A tryptophan at the end of a helix marked the binding site, in a patch of alanines and leucines bordered by charged loops. The target was a gamma-glutamylcyclotransferase AIG2-like domain-containing protein from Novosphingobium, and the binder was a 69-residue helical minibinder. Every structure and binding effect described here was inferred by computation, and none was observed in an experiment.

Target sequence: MSLPRRLFFYGTLTHEHRNALTDTLLPRLGGRPRRGWVRGALFLRRDRQGGYPVLMPGAGCVRGWVYGGLRPIPRAVLAAFDAWEHCDPRRPGRGEYRRTVLVVHTRGGPLRAAAYLPNRRAVLGLRAVPGGDFAAHAAARGLAVLAE

Starting binder: MDEETRFRERFIRKFAPFFRRVMRRISRLARRLKRSKSAEGRRAYRRVRRDMRENRALFREILRRLFAR

The two are predicted to dock like this:
Amino acid sequence: MSLPRRLFFYGTLTHEHRNALTDTLLPRLGGRPRRGWVRGALFLRRDRQGGYPVLMPGAGCVRGWVYGGLRPIPRAVLAAFDAWEHCDPRRPGRGEYRRTVLVVHTRGGPLRAAAYLPNRRAVLGLRAVPGGDFAAHAAARGLAVLAE
Amino acid sequence: MDEETRFRERFIRKFAPFFRRVMRRISRLARRLKRSKSAEGRRAYRRVRRDMRENRALFREILRRLFAR
């Protein structure tokens, strides 16, 4: 299986959310982030550690960012993202997420990028994220979203 | 709970143990490849060793940023 050249992130793993992981890994993908969207629906999953977005198949629009480009992503960087997403590329169904190639629509046209999609497809009881834009949703609600 | 606290908790509970498990699997592969007599096997060994070093360096950097003073 070939390694992806591009990643699409739609949640907390974007340059809009600074933490130890994003500060360390995103610069290693190279290039400038490209704004894009994919067909799908975005839901908010909550657990005892907090809330995070999940992308499900669907007819809607989910906004995010494309990273990477002309060169293969370094294996170490990809492994770190896989670990964070609890994704096992050798056994895709065993993790929380799997890497899936999506067509991402950007200002420069459609392009293919890998994204992390949940292996569990049930969204019963999950709150939908209006507009499919997690960053905008989190910003509009501030700390109130984190407290709910 | 703020975003930094959620990141720390997920890192401790899930990311670090999962990453260590992956590194152990890669180390086992490296040990098998170390015994290779073919040029192809030796090239694979060197690639795996480089990947291991890079993964460890990234992990240390994440830890350093997470616990920076």

Binder helix 1 set F7, R10 and F15 against that tryptophan, W84, while its K14 and F18 met target H86. Helix 2 laid L58, E61, I62 and R65 along the target stretch from A20 to R28.

After V22F, the predicted affinity for the target was higher. The valine in helix 1 had made no lasting contact, whereas phenylalanine rested against target A79. An alanine leaves room above it, and the larger ring probably covered nonpolar surface that valine could not reach. The swap was kept.

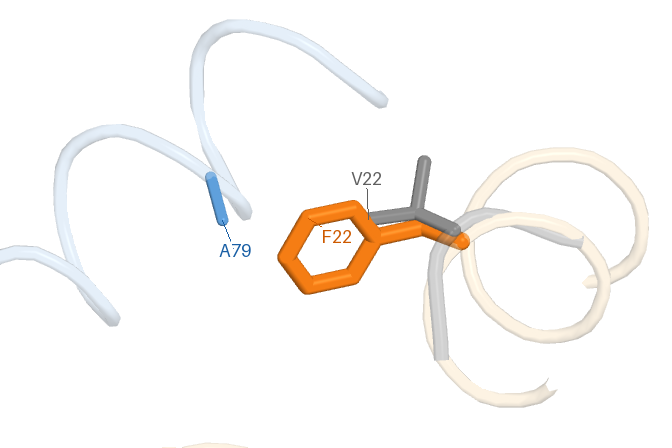
V22F beside target A79, with the old side chain in gray, the new one in orange and the target's residues in blue. These views use one predicted model apiece and draw its polar contacts as dashes; the text follows the consensus of the predictions, so the two can differ.

With L66A, modeled binding improved greatly. The leucine near the end of helix 2 had pressed against target A20, which alanine only grazed. Elsewhere, binder F18 gained contact with target D88, binder R10 lost a salt bridge to target D47, and binder R13 no longer lay near the like charge of target R48. Removing bulk may have let the binder settle more comfortably. L66A joined V22F in the best design so far.

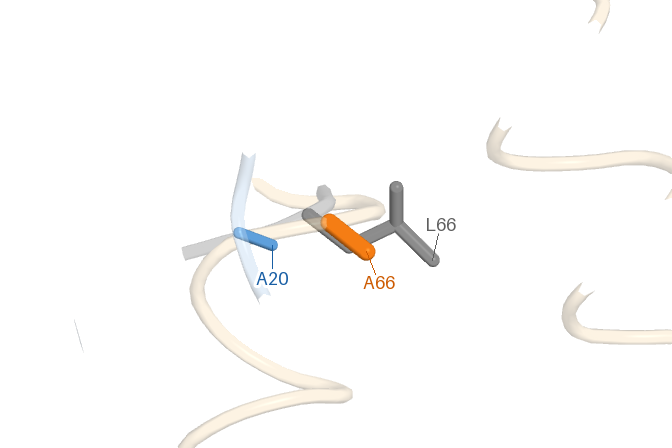
L66A beside target A20.

Predicted affinity after F7L and R65H stood far below that of the best design so far. Binder F7 had nestled among target N19, A20, L21 and W84, and binder R65 had hydrogen-bonded to target T24 and the backbone of D23. The mutant could not be placed reliably on the target. Either shorter side chain might have fallen short of its partners, and the pair was dropped.

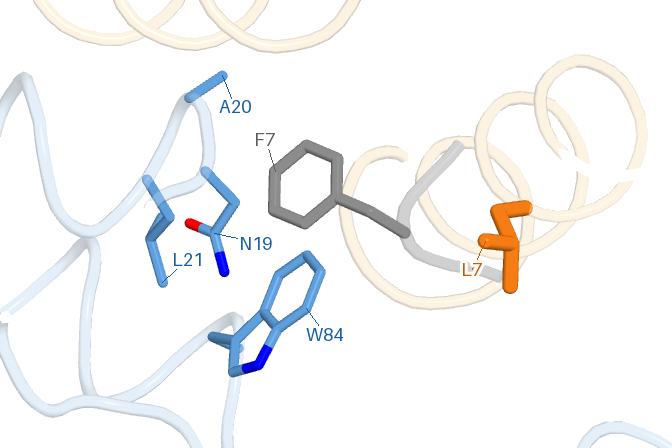
F7L laid onto the earlier design's pose, with target N19, A20, L21 and W84.

What F7M and F18Y did to computed binding was weaken it severely. Methionine replaced the rigid ring beside target W84 with a flexible chain, and tyrosine added a hydroxyl to a ring that had lain against target A83, H86, C87 and D88. No dependable bound arrangement emerged, so the cause stayed uncertain, and neither swap was retained.

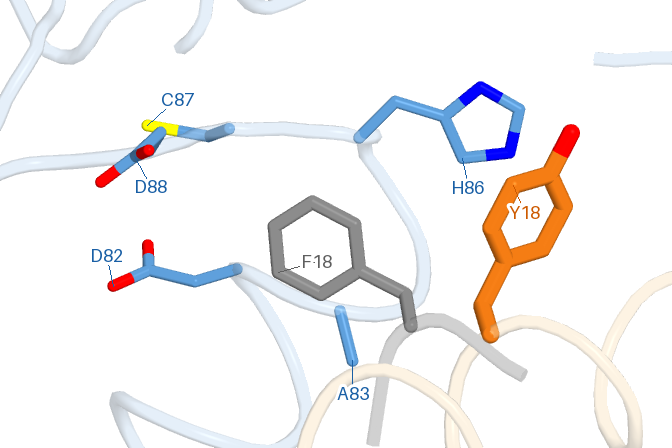
F18Y with target D82, A83, H86, C87 and D88.

The next mutant modeled was F7E, and it appeared to impair binding greatly. Glutamate left the phenylalanine's niche and merely brushed target V145. Binder F11 picked up target L21, but binder R10 lost its hold on target W84 and binder K14 its salt bridge to target E96. Burying a carboxylate among nonpolar groups is costly, which probably explained why this discarded swap disturbed its neighbors too.

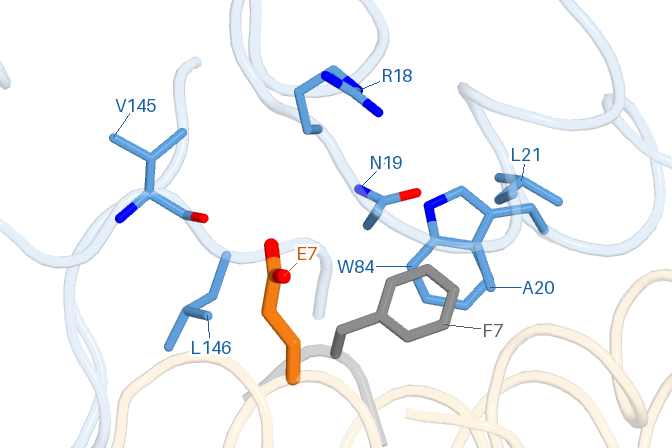
F7E with target N19, A20, L21, W84 and V145.

After F11Y and F18W, the expected affinity was much lower. Binder F11 had only skimmed target W84, while F18 had fitted against target A83 and the H86 loop. The mutant's position on the target was too uncertain to read new contacts from. An added hydroxyl at 11, a bulkier ring at 18 or both could have been responsible, and both phenylalanines stayed.

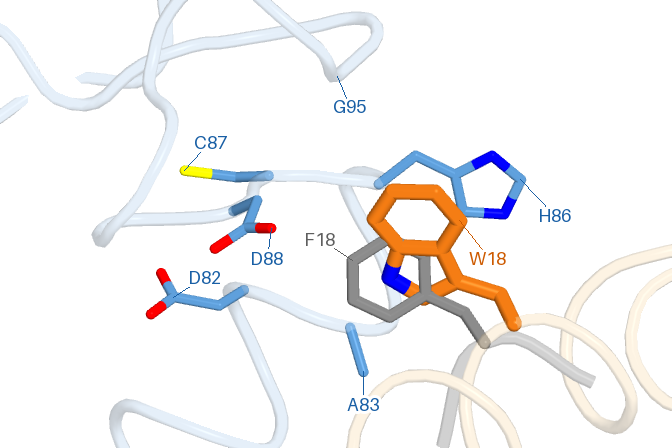
F18W with target A83, H86, C87 and D88.

With R13K and K14L, predicted binding suffered badly. Binder position 13 had no stable partner before or after. K14 had leaned on target H86, shared a backbone hydrogen bond with it and paired with target E96, and leucine kept none of this. New contacts from binder F19 to target A83 and binder R25 to target D88 did not compensate. Losing K14 seemed the likelier cause, though it was not tested alone, and the pair was set aside.

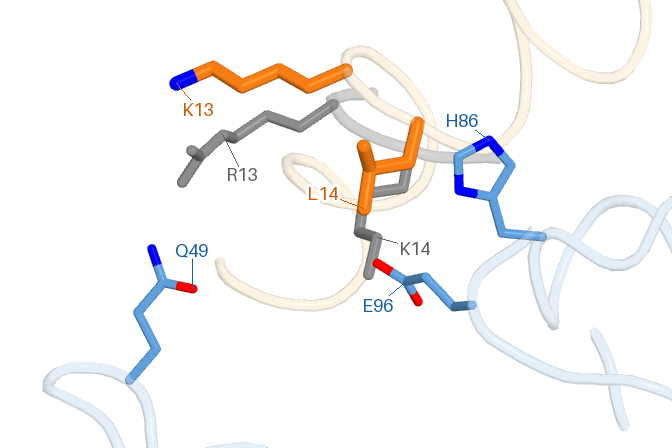
R13K and K14L with target Q49, H86 and E96.

Computed affinity after F22L and E61D stood below that of the best design so far. Leucine scarcely reached target A79, and aspartate traded the glutamate's contact with target T24 for a salt bridge to target R28. An exposed charge pair may have been poor compensation for looser packing in two places, but the effects could not be separated. Neither swap was kept.

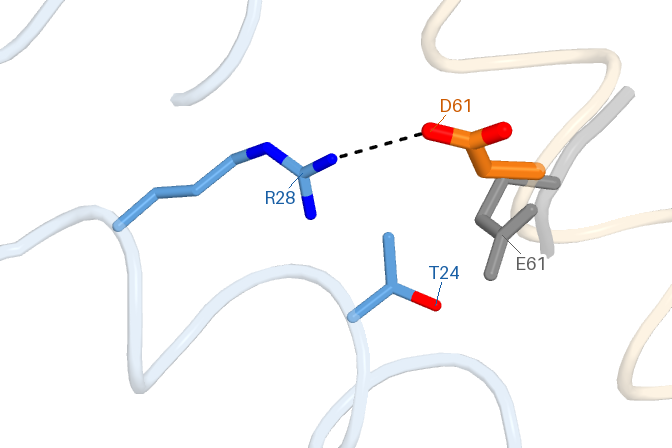
E61D with target T24 and R28.

F11D weakened modeled binding sharply and was rejected. The phenylalanine had made only glancing contact with target W84, and the mutant yielded no trustworthy complex, so contacts did not explain the size of the loss. The ring may have supported the binder's own nonpolar core, where a charged aspartate would fit poorly.

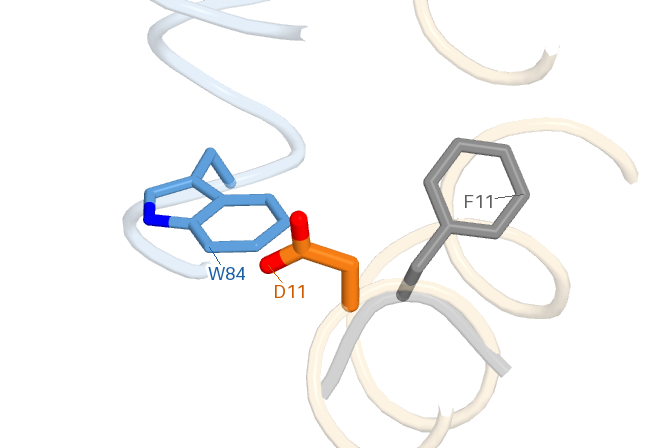
F11D laid onto the earlier design's pose, with target W84.

When R10P was modeled, it appeared to impair binding heavily. Proline still touched target W84 but lacked the arginine's hydrogen bond to that residue's backbone, and the salt bridge from binder K14 to target E96 also disappeared. Proline may have strained helix 1 in addition to removing a hydrogen-bond donor. Arginine stayed.

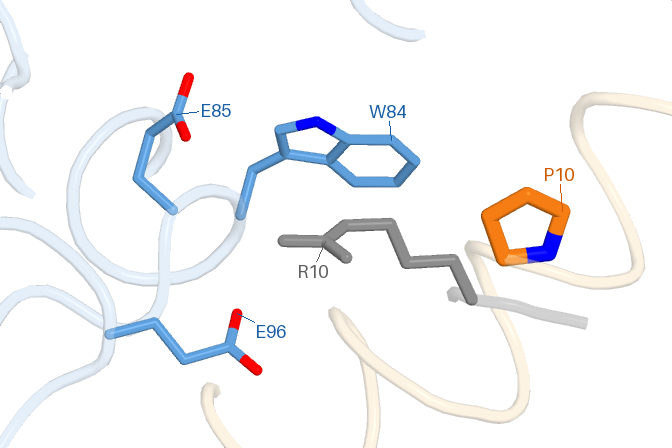
R10P with target W84, E85 and E96.

After E61K, the predicted affinity was about the same. Lysine lay against target T24 as glutamate had, although its charge was now near target R28 and binder F18 lost contact with target D88. Tolerance of a charge reversal suggested that the side chain's carbon stem mattered more here than its tip. The swap was not adopted.

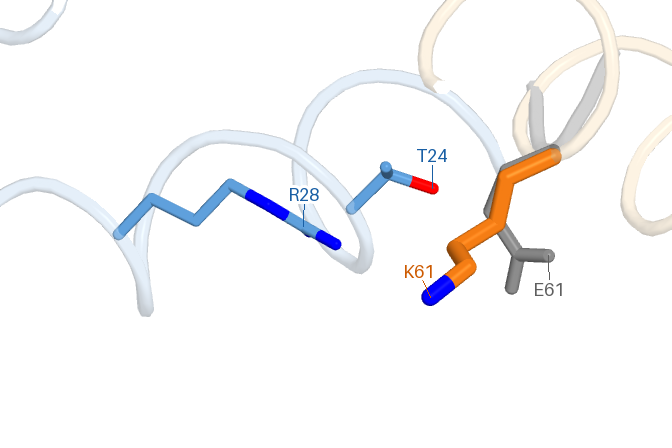
E61K with target T24 and R28.

In the case of R10N, computed binding suffered greatly. Asparagine stayed against target W84 without hydrogen-bonding to its backbone, and the swap was dropped. Because this loss came without a proline, it pointed to the arginine's own reach and bonding rather than helix strain alone.

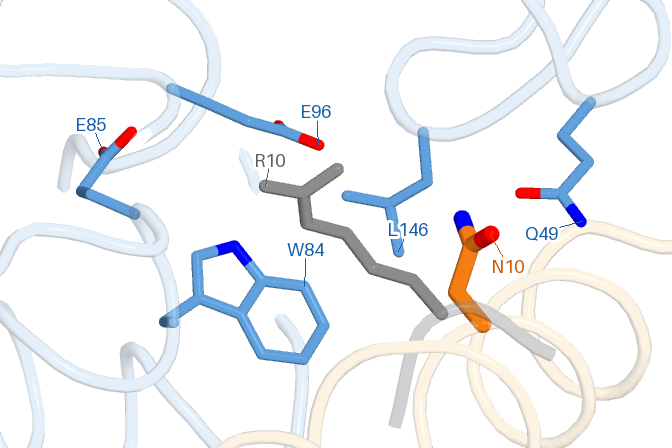
R10N with target Q49, W84, E85 and E96.

Predicted affinity after E3R and E61L stood above that of the best design so far. Binder E3 had lacked a regular partner, and arginine lightly touched target R18 and V145. Leucine kept position 61 against target T24, while binder R65 stopped packing against target D23 and came near target R28. A nonpolar side chain plausibly suited the threonine's methyl group, but neither swap could be credited alone. Both were carried forward.

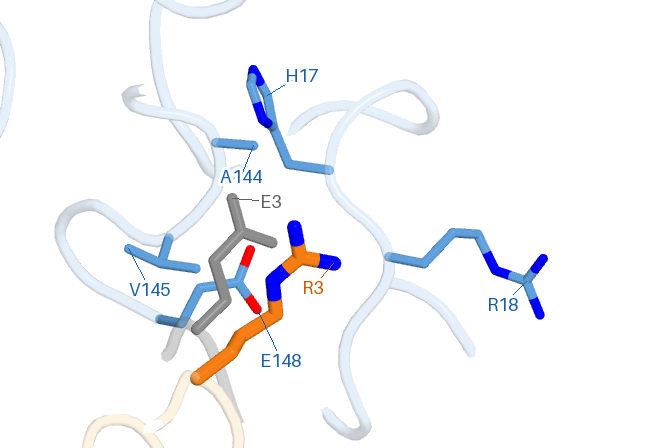
E3R with target H17, R18, V145 and E148.

What D51E did to modeled binding was leave it much as it was. The aspartate in helix 2 had hardly met target R75, and the longer glutamate lay against it without forming a salt bridge. Contact between flexible side chains at the rim was probably worth little, and D51 remained.

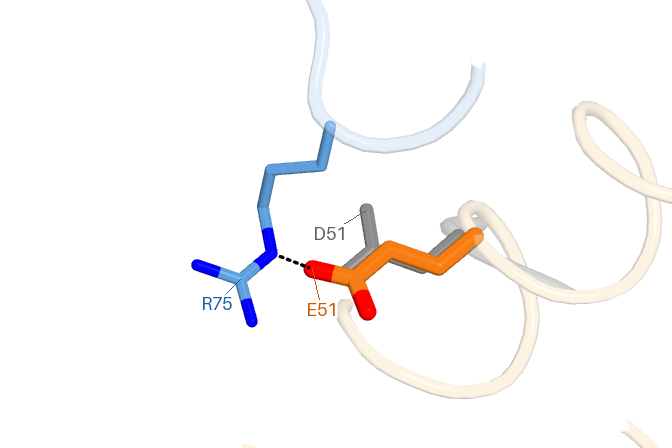
D51E beside target R75.

R10Q was modeled next and appeared to impair binding severely. Glutamine also preserved contact with target W84 while losing the hydrogen bond to its backbone, and binder F15 came away from target L21. Even this longer amide seemed unable to stand in for arginine's length and positive charge, so R10 was retained.

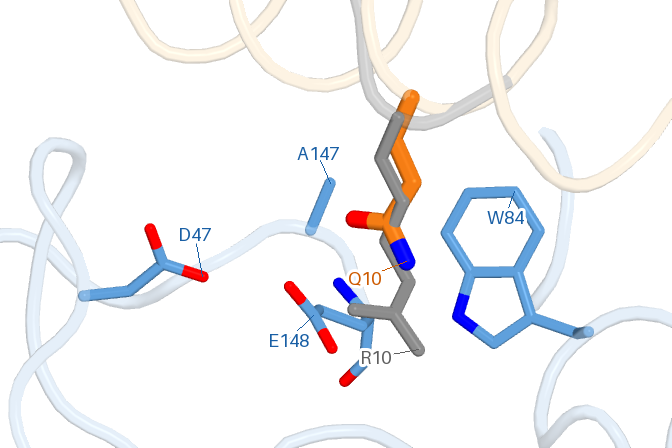
R10Q with target D47, W84, A147 and E148.

After E9P, the expected affinity was essentially unchanged. Old and new residues alike just grazed target Q49. Binder T5 gained hydrogen bonds to the backbone of target G51 and L146, while binder F15 lost target L21 and binder R65 lost its hydrogen bond to target D23. These shifts may have canceled out, and the swap was not taken up.

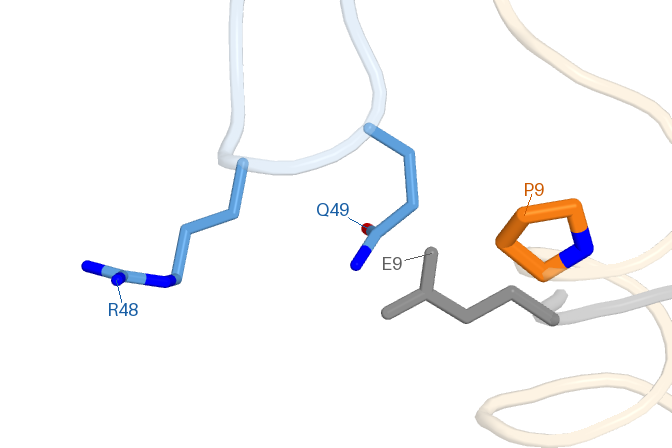
E9P with target R48 and Q49.

The best design overall carried E3R, V22F, E61L and L66A. It was predicted to bind far better than the starting binder, through a confidently modeled interface.

Final binder: MDRETRFRERFIRKFAPFFRRFMRRISRLARRLKRSKSAEGRRAYRRVRRDMRENRALFRLILRRAFAR

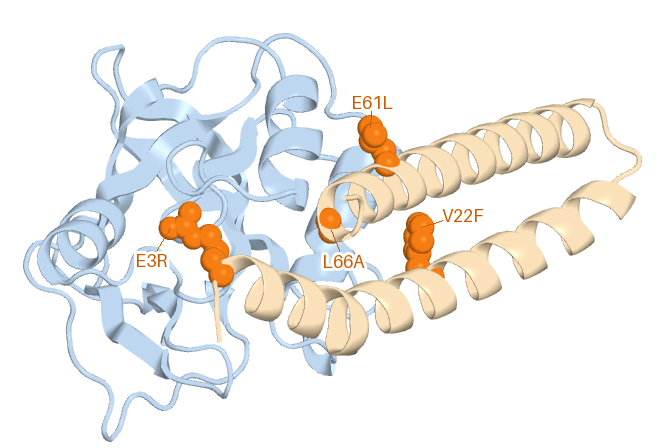
The whole final complex, with the target in pale blue, the binder in pale orange and the side chains changed from the start as orange spheres.

The predictions favored a row of phenylalanines on binder helix 1: F7 and F15 around target L21 and W84, F18 against target A83 and H86, and F22 over target A79, with F11 perhaps in support. They also favored two long, positive binder side chains, R10 reaching the backbone of target W84 and K14 pairing with target E96. The evidence for K14 and F18 came only from double mutants, and F15 was never varied.

On helix 2, the favored design had a small residue at 66, nonpolar L58, L61 and I62 along the target helix bearing T24, and R65 hydrogen-bonding to that helix. L58 and I62 went untested, and R65 and L61 were never isolated. The swaps to avoid, by these predictions, were acids at binder positions 7 and 11 and proline or a neutral amide at 10, while positions 9, 51 and 61 left more room for change.